# Designing an antibody Fv against a betaproteobacterial DNA-binding protein

How do you hold a surface where long, charged arginines stand beside a greasy methionine and a loop of small residues? Charges are costly to strip of water, and glycine and alanine offer little to grip. That is the problem at this site on a DNA-binding protein from Betaproteobacteria.

The target: MQTNDLAEKMLKEFGPLMGGEDLRRALGYRTSAALARAARMGAVGVAVFDIPNRRGKFALTVDVAAWLTSLRNRKV

The starting Fv: VH: QVQLVESGGGLVQPGGSLRLSCAASGLYVGNYLMNWVRQAPGKGLEWVSVILVSGSISYADSVKGRFTISRHNSKNTLYLEMNSLRPEDTAVYYCARWFPDDDDDSDVWGQGTTVTVSS VL: DIQLTQSPSSLSASVGDRVTITCQASQDIGKDYNWYQQKPGKAPKLLIYDATTLQTGVPSRFSASGSGTDFTFTISSLQPEDIATYYCQHTKYSPSNAYTFGGGTKVEIK

A model of the two together, with the target as the first chain:
Amino acid sequence: MQTNDLAEKMLKEFGPLMGGEDLRRALGYRTSAALARAARMGAVGVAVFDIPNRRGKFALTVDVAAWLTSLRNRKV
Amino acid sequence: QVQLVESGGGLVQPGGSLRLSCAASGLYVGNYLMNWVRQAPGKGLEWVSVILVSGSISYADSVKGRFTISRHNSKNTLYLEMNSLRPEDTAVYYCARWFPDDDDDSDVWGQGTTVTVSS
Amino acid sequence: DIQLTQSPSSLSASVGDRVTITCQASQDIGKDYNWYQQKPGKAPKLLIYDATTLQTGVPSRFSASGSGTDFTFTISSLQPEDIATYYCQHTKYSPSNAYTFGGGTKVEIK
């Protein structure tokens, strides 16, 4: 699946902004606490941010899609 | 087996340059928050630089403008290019993959490479 | 930048003693700090992360408490193998875009 295909699918499913359980699952964190701690220490692979008067961390859907595609293309 | 191995340390005169390498095995350096940390003889730990998973980079004020962190994907290697070296840069330099974002993981540190800056 | 003031700089205690080390942050860092152990000639080892959580495999005699700016690390019953230097470290990256270690506490056996 190419980056454009994944981004289009994710935009249709989630809209332009991801947060909450959708973001946690997409980034692969077991708990919201793990995501929050990682975000505070700079360890998340995409830009995450706060929104005033809203709980939790958010990211742009296209950034998440691009990051997921980049992981698939890497070898260990 | 996850392992980090530093190399490239040595003796250099003030004003000189060195490039340190950190070769990784069992992990891909692009997937983790990667750091350089140094320790002068008889002194404490000092964070030097980080390259984030995103690729964003930061430096300690003491090295900003003189040191450059980078990574090379195909070699699976982290680098620290050190220019305009000073005697106070004398230290053991560690590379480290710091704690990833799950509850079970531990840090991975190399054994260090020694840089000595003296006349 | 966030400064960490660690005390004492050194201490000497007997086997079985309770040892307490403190770390104070110049700003509220919540629970975004760790404790490391470094034995002579070795790389640092993570003992405690997220303020109070023991790393897997770390003996239960090690513990930590605190939140915000004032943090305490405790060895409930000092053992000979605990001779080391201990460091606090913050992991609150934004907004300063930096990490900082405390100055260290050298622990020796009398």

Numbering runs sequentially along each chain, without an antibody scheme. All structures and outcomes here are computed predictions, plausible but untested by experiment.

1. Heavy-chain Tyr28 rests against target Arg74 and Val76, while heavy-chain Trp98 and light-chain Asn97 make no lasting contact. How do Tyr28→Thr, Trp98→Tyr and Asn97→Ser together change affinity? They are predicted to leave it about unchanged, so the start remains the running best. The model cannot place this design reliably, leaving its contacts unknown.

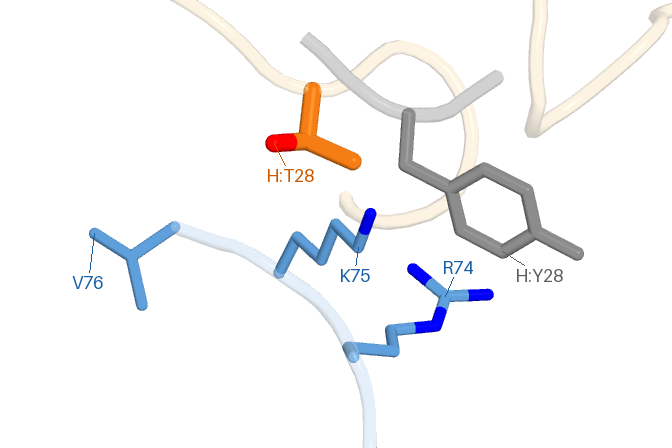
Heavy-chain Tyr28→Thr, with the old side chain gray, the new one orange, and target Arg74, Lys75 and Val76 blue. In every panel, a dashed line is a polar contact in that particular model; the text counts only contacts that most of the models share.

2. Heavy-chain Asn31 hydrogen-bonds to target Arg74. Is binding preserved, improved or reduced following Asn31→Phe? Roughly preserved, by prediction, and the edit is not kept. Phenylalanine's side chain cannot make that bond, and the pose is too uncertain to show whether anything compensates.

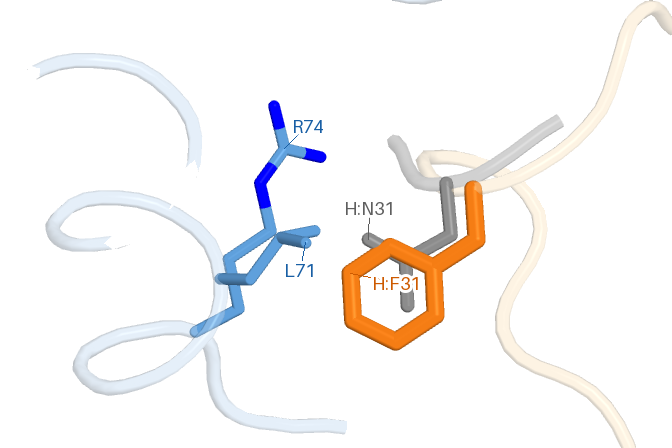
Heavy-chain Asn31→Phe beside target Leu71 and Arg74.

3. Heavy-chain Tyr28 lies on target Arg74 and Val76, and heavy-chain Phe99 grazes target Arg37 and Met41. A quick check on Tyr28→Thr with Phe99→Ser: gain, loss or wash? A predicted wash, and neither edit is kept. No dependable pose emerges, though the result suggests that neither ring is essential at this stage.

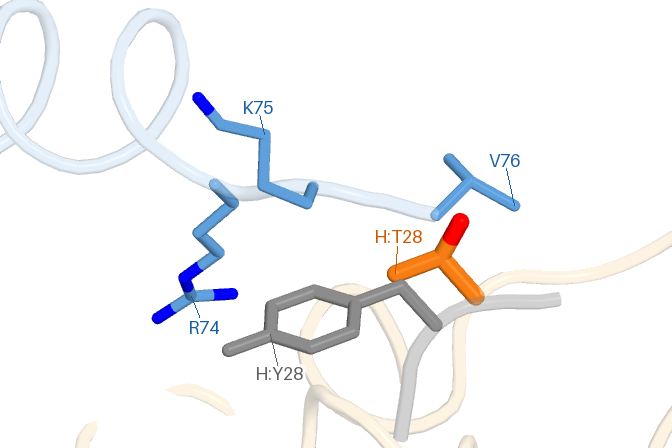
Heavy-chain Tyr28→Thr near target Arg74, Lys75 and Val76.

4. Heavy-chain Leu33 sits against target Ala43. How does Leu33→Glu change affinity? The model says it probably lowers it, so leucine stays. The new contacts are uncertain, but an alanine methyl group would likely offer a carboxylate nothing in return for lost water.

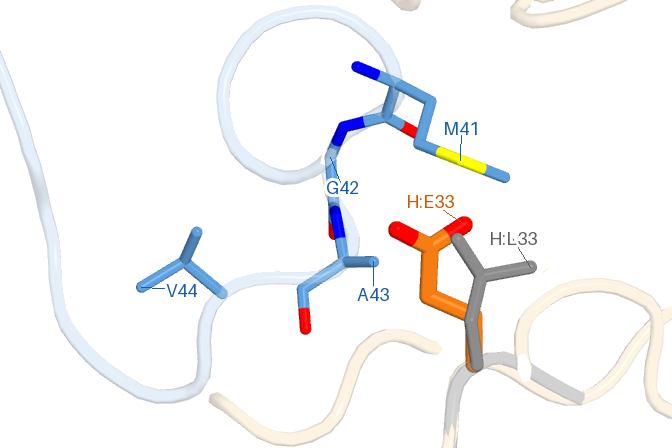
Heavy-chain Leu33→Glu, overlaid on the earlier pose, with target Met41 through Val44.

5. Heavy-chain Pro100, in CDR-H3, just reaches target Arg37. Does Pro100→Ala preserve, improve or reduce binding? It improves predicted binding, and Ala100 enters the running best. The alanine lightly brushes target Ala38, Met41 and Ala43. Such faint contacts explain little; perhaps removing proline's ring lets the loop settle more comfortably against the target helix.

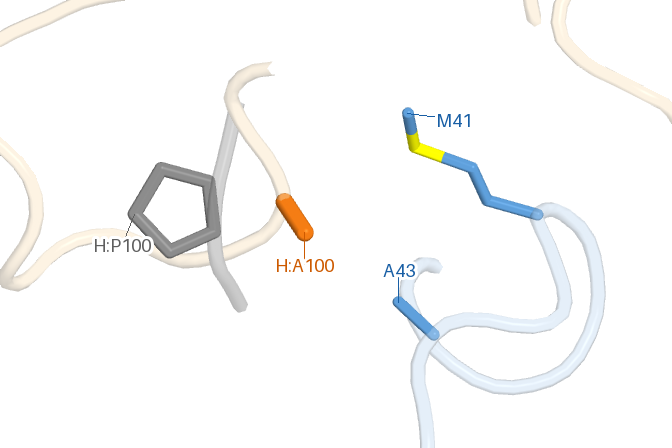
Heavy-chain Pro100→Ala with target Met41 and Ala43.

6. Light-chain Tyr93 covers target Met41 and Gly42, and its backbone hydrogen-bonds to that of target Arg40. Is Tyr93→His a gain, a loss or a wash? A computed loss, so tyrosine stays. There is no trustworthy pose to inspect, but a smaller, more polar ring may cover the methionine less well.

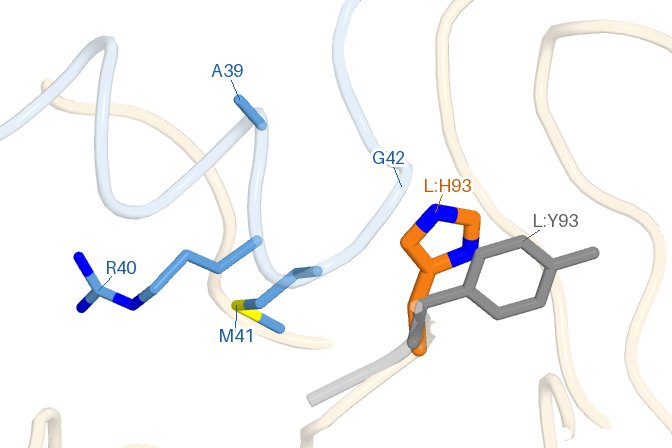
Light-chain Tyr93→His beside target Ala39 through Gly42.

7. Heavy-chain Phe99 skims target Met41, light-chain Asp50 leans on target Arg37, and light-chain Tyr93 holds target Arg40 through Gly42. What do Phe99→Tyr, Asp50→Phe and Tyr93→Thr do to affinity? They lower it sharply in the prediction, and all are dropped. The pose is unresolved. Losing both an acid beside arginine and a ring over methionine could be costly, but we cannot apportion the blame.

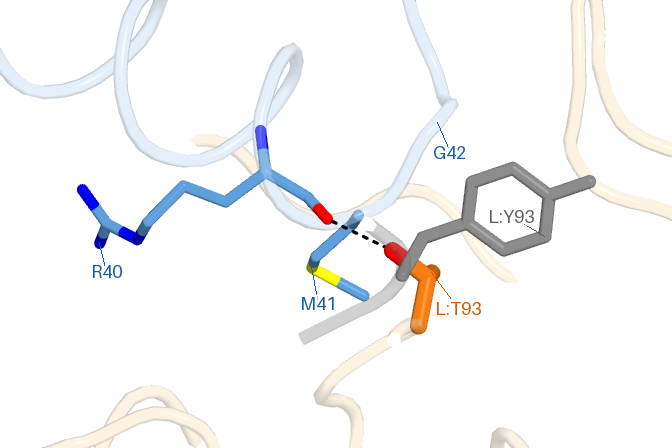
Light-chain Tyr93→Thr with target Arg40, Met41 and Gly42.

8. Heavy-chain Ser54, in CDR-H2, makes glancing contact with target Gly45. Is binding preserved, improved or reduced following Ser54→Thr? Improved, the model predicts, and Thr54 joins the running best. Threonine now nestles against target Val46. Its extra methyl group probably supplies nonpolar contact without sacrificing the hydroxyl.

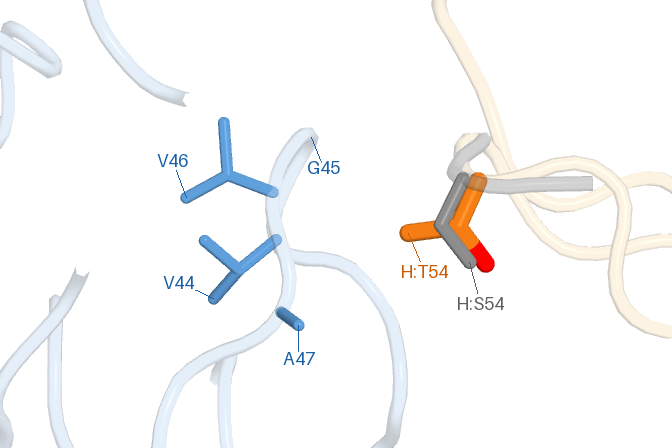
Heavy-chain Ser54→Thr alongside target Val44 through Ala47.

9. Heavy-chain Asp101 contacts target Tyr29, and light-chain Asp32 forms a salt bridge with target Arg40. Take Asp101→Trp with Asp32→Gly: gain, loss or wash? A predicted loss, and neither is kept. Tryptophan still meets target Tyr29, but glycine hardly reaches target Arg40. Light-chain Asp50 picks up a bridge to that arginine and light-chain Tyr49 meets target Arg37, while heavy-chain Trp98 leaves target Met41. This rearrangement may not repay the loss of the original bridge.

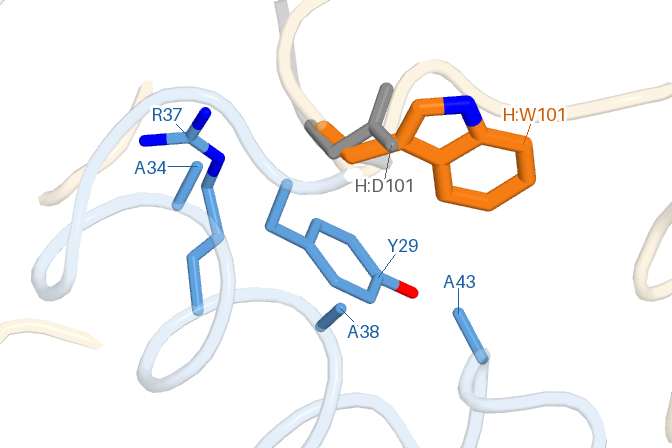
Heavy-chain Asp101→Trp among target Tyr29, Ala34, Arg37 and Ala38.

10. Heavy-chain Leu27 grazes target Val76, and heavy-chain Asp101 rests on target Tyr29. How do Leu27→Met and Asp101→Glu change affinity? They are expected to lower it, so the running best stands. Methionine finds no stable partner, and the longer acid shifts to target Ala34. Either change could matter, since keeping a residue's chemical class need not keep its fit.

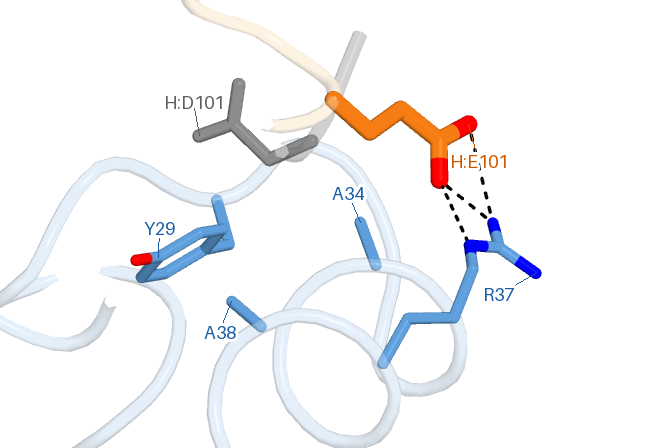
Heavy-chain Asp101→Glu among target Tyr29, Ala34, Arg37 and Ala38.

11. Light-chain Asp32 lies against target Arg40 and pairs with its charge. Is binding preserved, improved or reduced following Asp32→Lys? Greatly reduced, by prediction, so aspartate stays. The model finds no convincing pose. The likely reason is that an attraction has become a repulsion between two positive side chains.

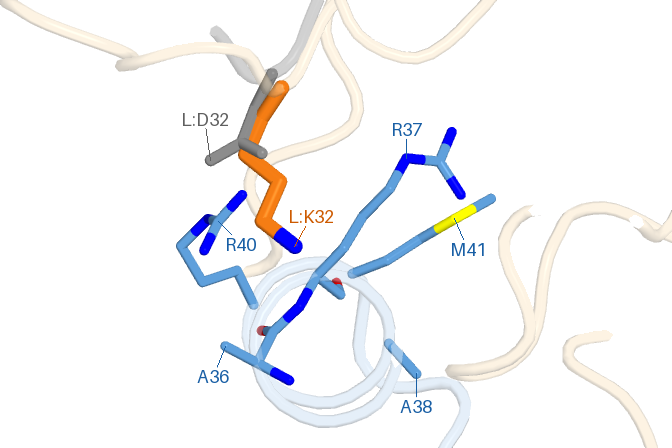
Light-chain Asp32→Lys, overlaid on the earlier pose, near target Arg37, Arg40 and Met41.

12. Heavy-chain Asn31 hydrogen-bonds to target Arg74, and heavy-chain Leu52 brushes target Gly42. Now Asn31→Ser with Leu52→Ile: gain, loss or wash? A modelled loss, and both are discarded. Serine keeps the bond, isoleucine presses on target Gly42, and heavy-chain Val53 gains a backbone hydrogen bond there plus contact with target Ala43 and Val44. Heavy-chain Asp101 does lose target Tyr29, but the contacts do not readily explain the result.

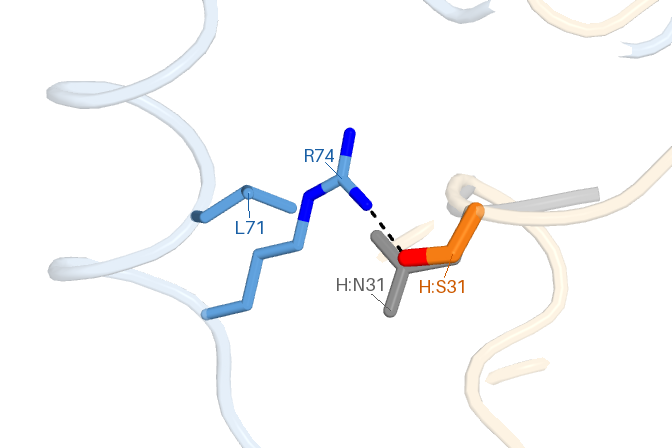
Heavy-chain Asn31→Ser beside target Leu71 and Arg74.

13. Heavy-chain Asp104 scarcely meets target Arg30, while light-chain Asp32 and Asp50 form salt bridges with target Arg40 and Arg37, respectively. How do Asp104→Phe, Asp32→Phe and Asp50→Glu change affinity? Predicted affinity falls steeply, and none is kept. No reliable pose results. Removing the acid at light-chain 32 is a plausible cause, consistent with the glycine and lysine designs, though the other edits may contribute.

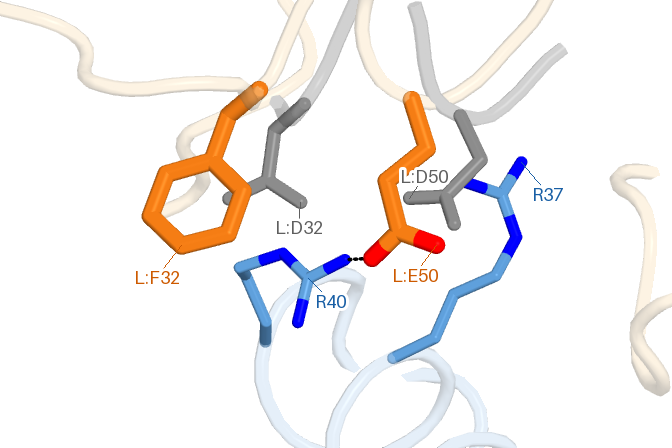
Light-chain Asp50→Glu and Asp32→Phe with target Arg37 and Arg40.

14. Heavy-chain Asn31 still hydrogen-bonds to target Arg74, and light-chain Lys92 skims target Arg40. Is binding preserved, improved or reduced following Asn31→Phe with Lys92→Arg? Improved in the model, and both enter the running best. The ring spreads across target Trp67, Ser70, Leu71 and Arg74, while the new arginine sits near the like charge of target Arg40. Heavy-chain Tyr28, Gly30 and Leu33 lose their respective contacts with target Val76, Arg74 and Met41. Broader packing may outweigh these costs, but Asn31→Phe alone was neutral in design 2, so its partner or the intervening edits probably matter.

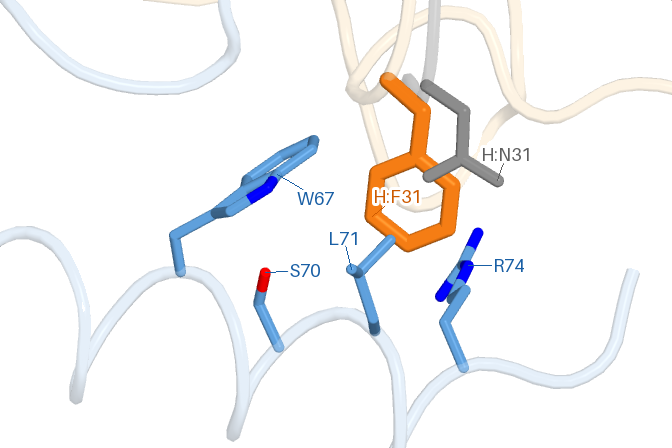
Heavy-chain Asn31→Phe with target Trp67, Ser70, Leu71 and Arg74.

15. Heavy-chain Leu52 now rests on target Gly42. A quick check on Leu52→Gly: gain, loss or wash? A large predicted loss, so leucine stays. The new pose is uncertain. Because the target glycine has no side chain, the binder probably must supply the bulk here, and a glycine may also loosen CDR-H2.

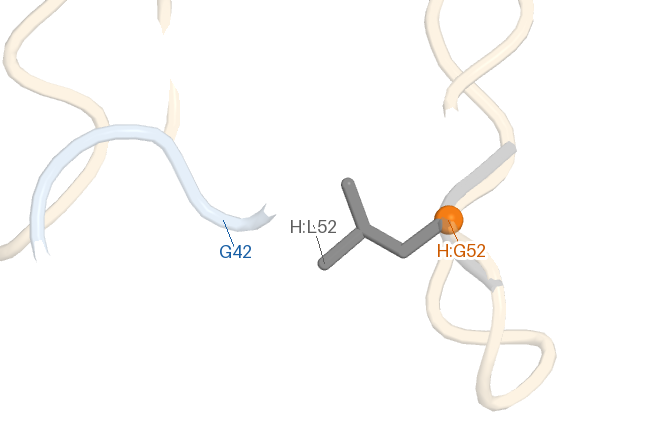
Heavy-chain Leu52→Gly beside target Gly42.

16. Heavy-chain Ser56 has no steady partner, heavy-chain Phe99 grazes target Met41, and light-chain Thr91 lies against that same methionine. How do Ser56→Thr, Phe99→Ser and Thr91→Arg change affinity? The prediction is little change, so the running best stands. Each new residue engages the target much as the old one does. Heavy-chain Leu33 replaces heavy-chain Trp98 on target Met41, and heavy-chain Ala100 settles on target Ala38, perhaps an even trade overall.

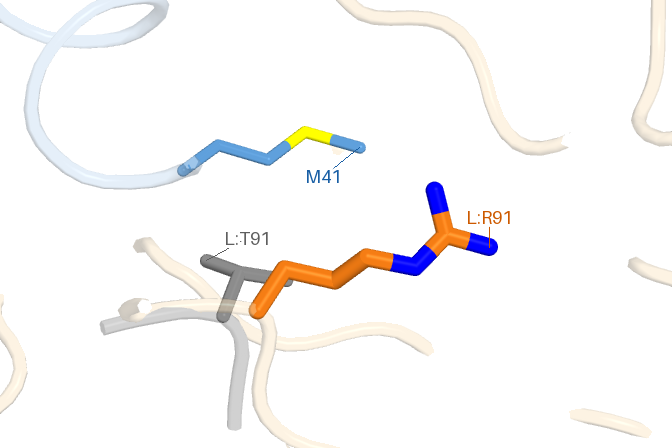
Light-chain Thr91→Arg beside target Met41.

17. Heavy-chain Val53 contacts target Gly45 and Trp67, while heavy-chain Phe99 brushes target Met41 and light-chain Thr91 rests on it. Is binding preserved, improved or reduced following Val53→Pro, Phe99→Ser and Thr91→Arg? Improved, by prediction, and all three are kept. Proline sits on target Ala43, the contacts around target Met41 and Ala38 shift as in design 16, and the heavy-chain Ala100 backbone hydrogen-bonds to target Arg37. Heavy-chain Phe31 loses target Trp67. The comparison points toward proline, perhaps by shaping CDR-H2, although design 16 also carries heavy-chain Ser56→Thr and proline is never tried alone.

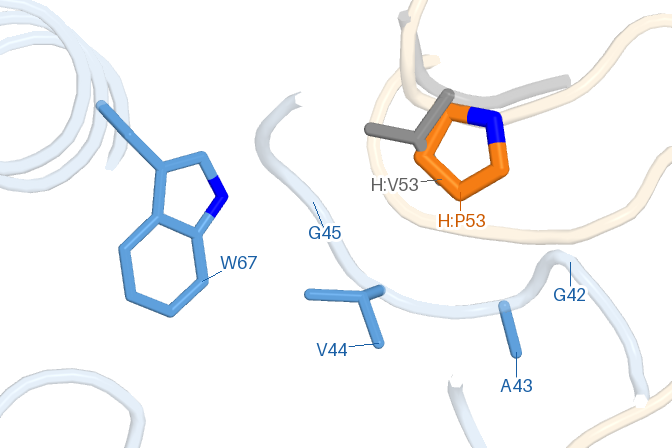
Heavy-chain Val53→Pro with target Gly42 through Gly45 and Trp67.

Design 17 is the overall best, with a confidently modelled interface and far better predicted binding than the start. It carries heavy-chain Asn31→Phe, Val53→Pro, Ser54→Thr, Phe99→Ser and Pro100→Ala, with light-chain Thr91→Arg and Lys92→Arg.

Its sequence: VH: QVQLVESGGGLVQPGGSLRLSCAASGLYVGFYLMNWVRQAPGKGLEWVSVILPTGSISYADSVKGRFTISRHNSKNTLYLEMNSLRPEDTAVYYCARWSADDDDDSDVWGQGTTVTVSS VL: DIQLTQSPSSLSASVGDRVTITCQASQDIGKDYNWYQQKPGKAPKLLIYDATTLQTGVPSRFSASGSGTDFTFTISSLQPEDIATYYCQHRRYSPSNAYTFGGGTKVEIK

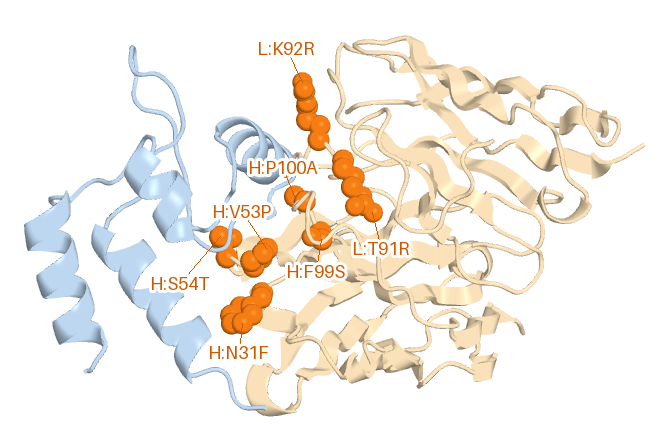
The whole final complex, with the target pale blue, the binder pale orange, and side chains that differ from the start as orange spheres.

So what does this target want? The predictions favor acids facing its arginines: light-chain Asp32 at target Arg40 has the clearest support, and the final model also pairs light-chain Asp50 and heavy-chain Asp102 with target Arg37, and heavy-chain Asp103 with target Arg30.

Along target Met41 through Val46, they favor largely nonpolar cover: tyrosine at light-chain 93, leucines at heavy-chain 33 and 52, and threonine at heavy-chain 54, with light-chain Tyr99 hydrogen-bonding to the target Met41 backbone. Alanine suits heavy-chain 100, beside the target helix. Heavy-chain Pro53 on target Ala43, and heavy-chain Phe31 on target Leu71 and Arg74, are supported only in combination with other edits.

The predictions argue against a positive charge at light-chain 32, an acid at heavy-chain 33, a smaller residue at light-chain 93, and stripping the side chain from heavy-chain 52.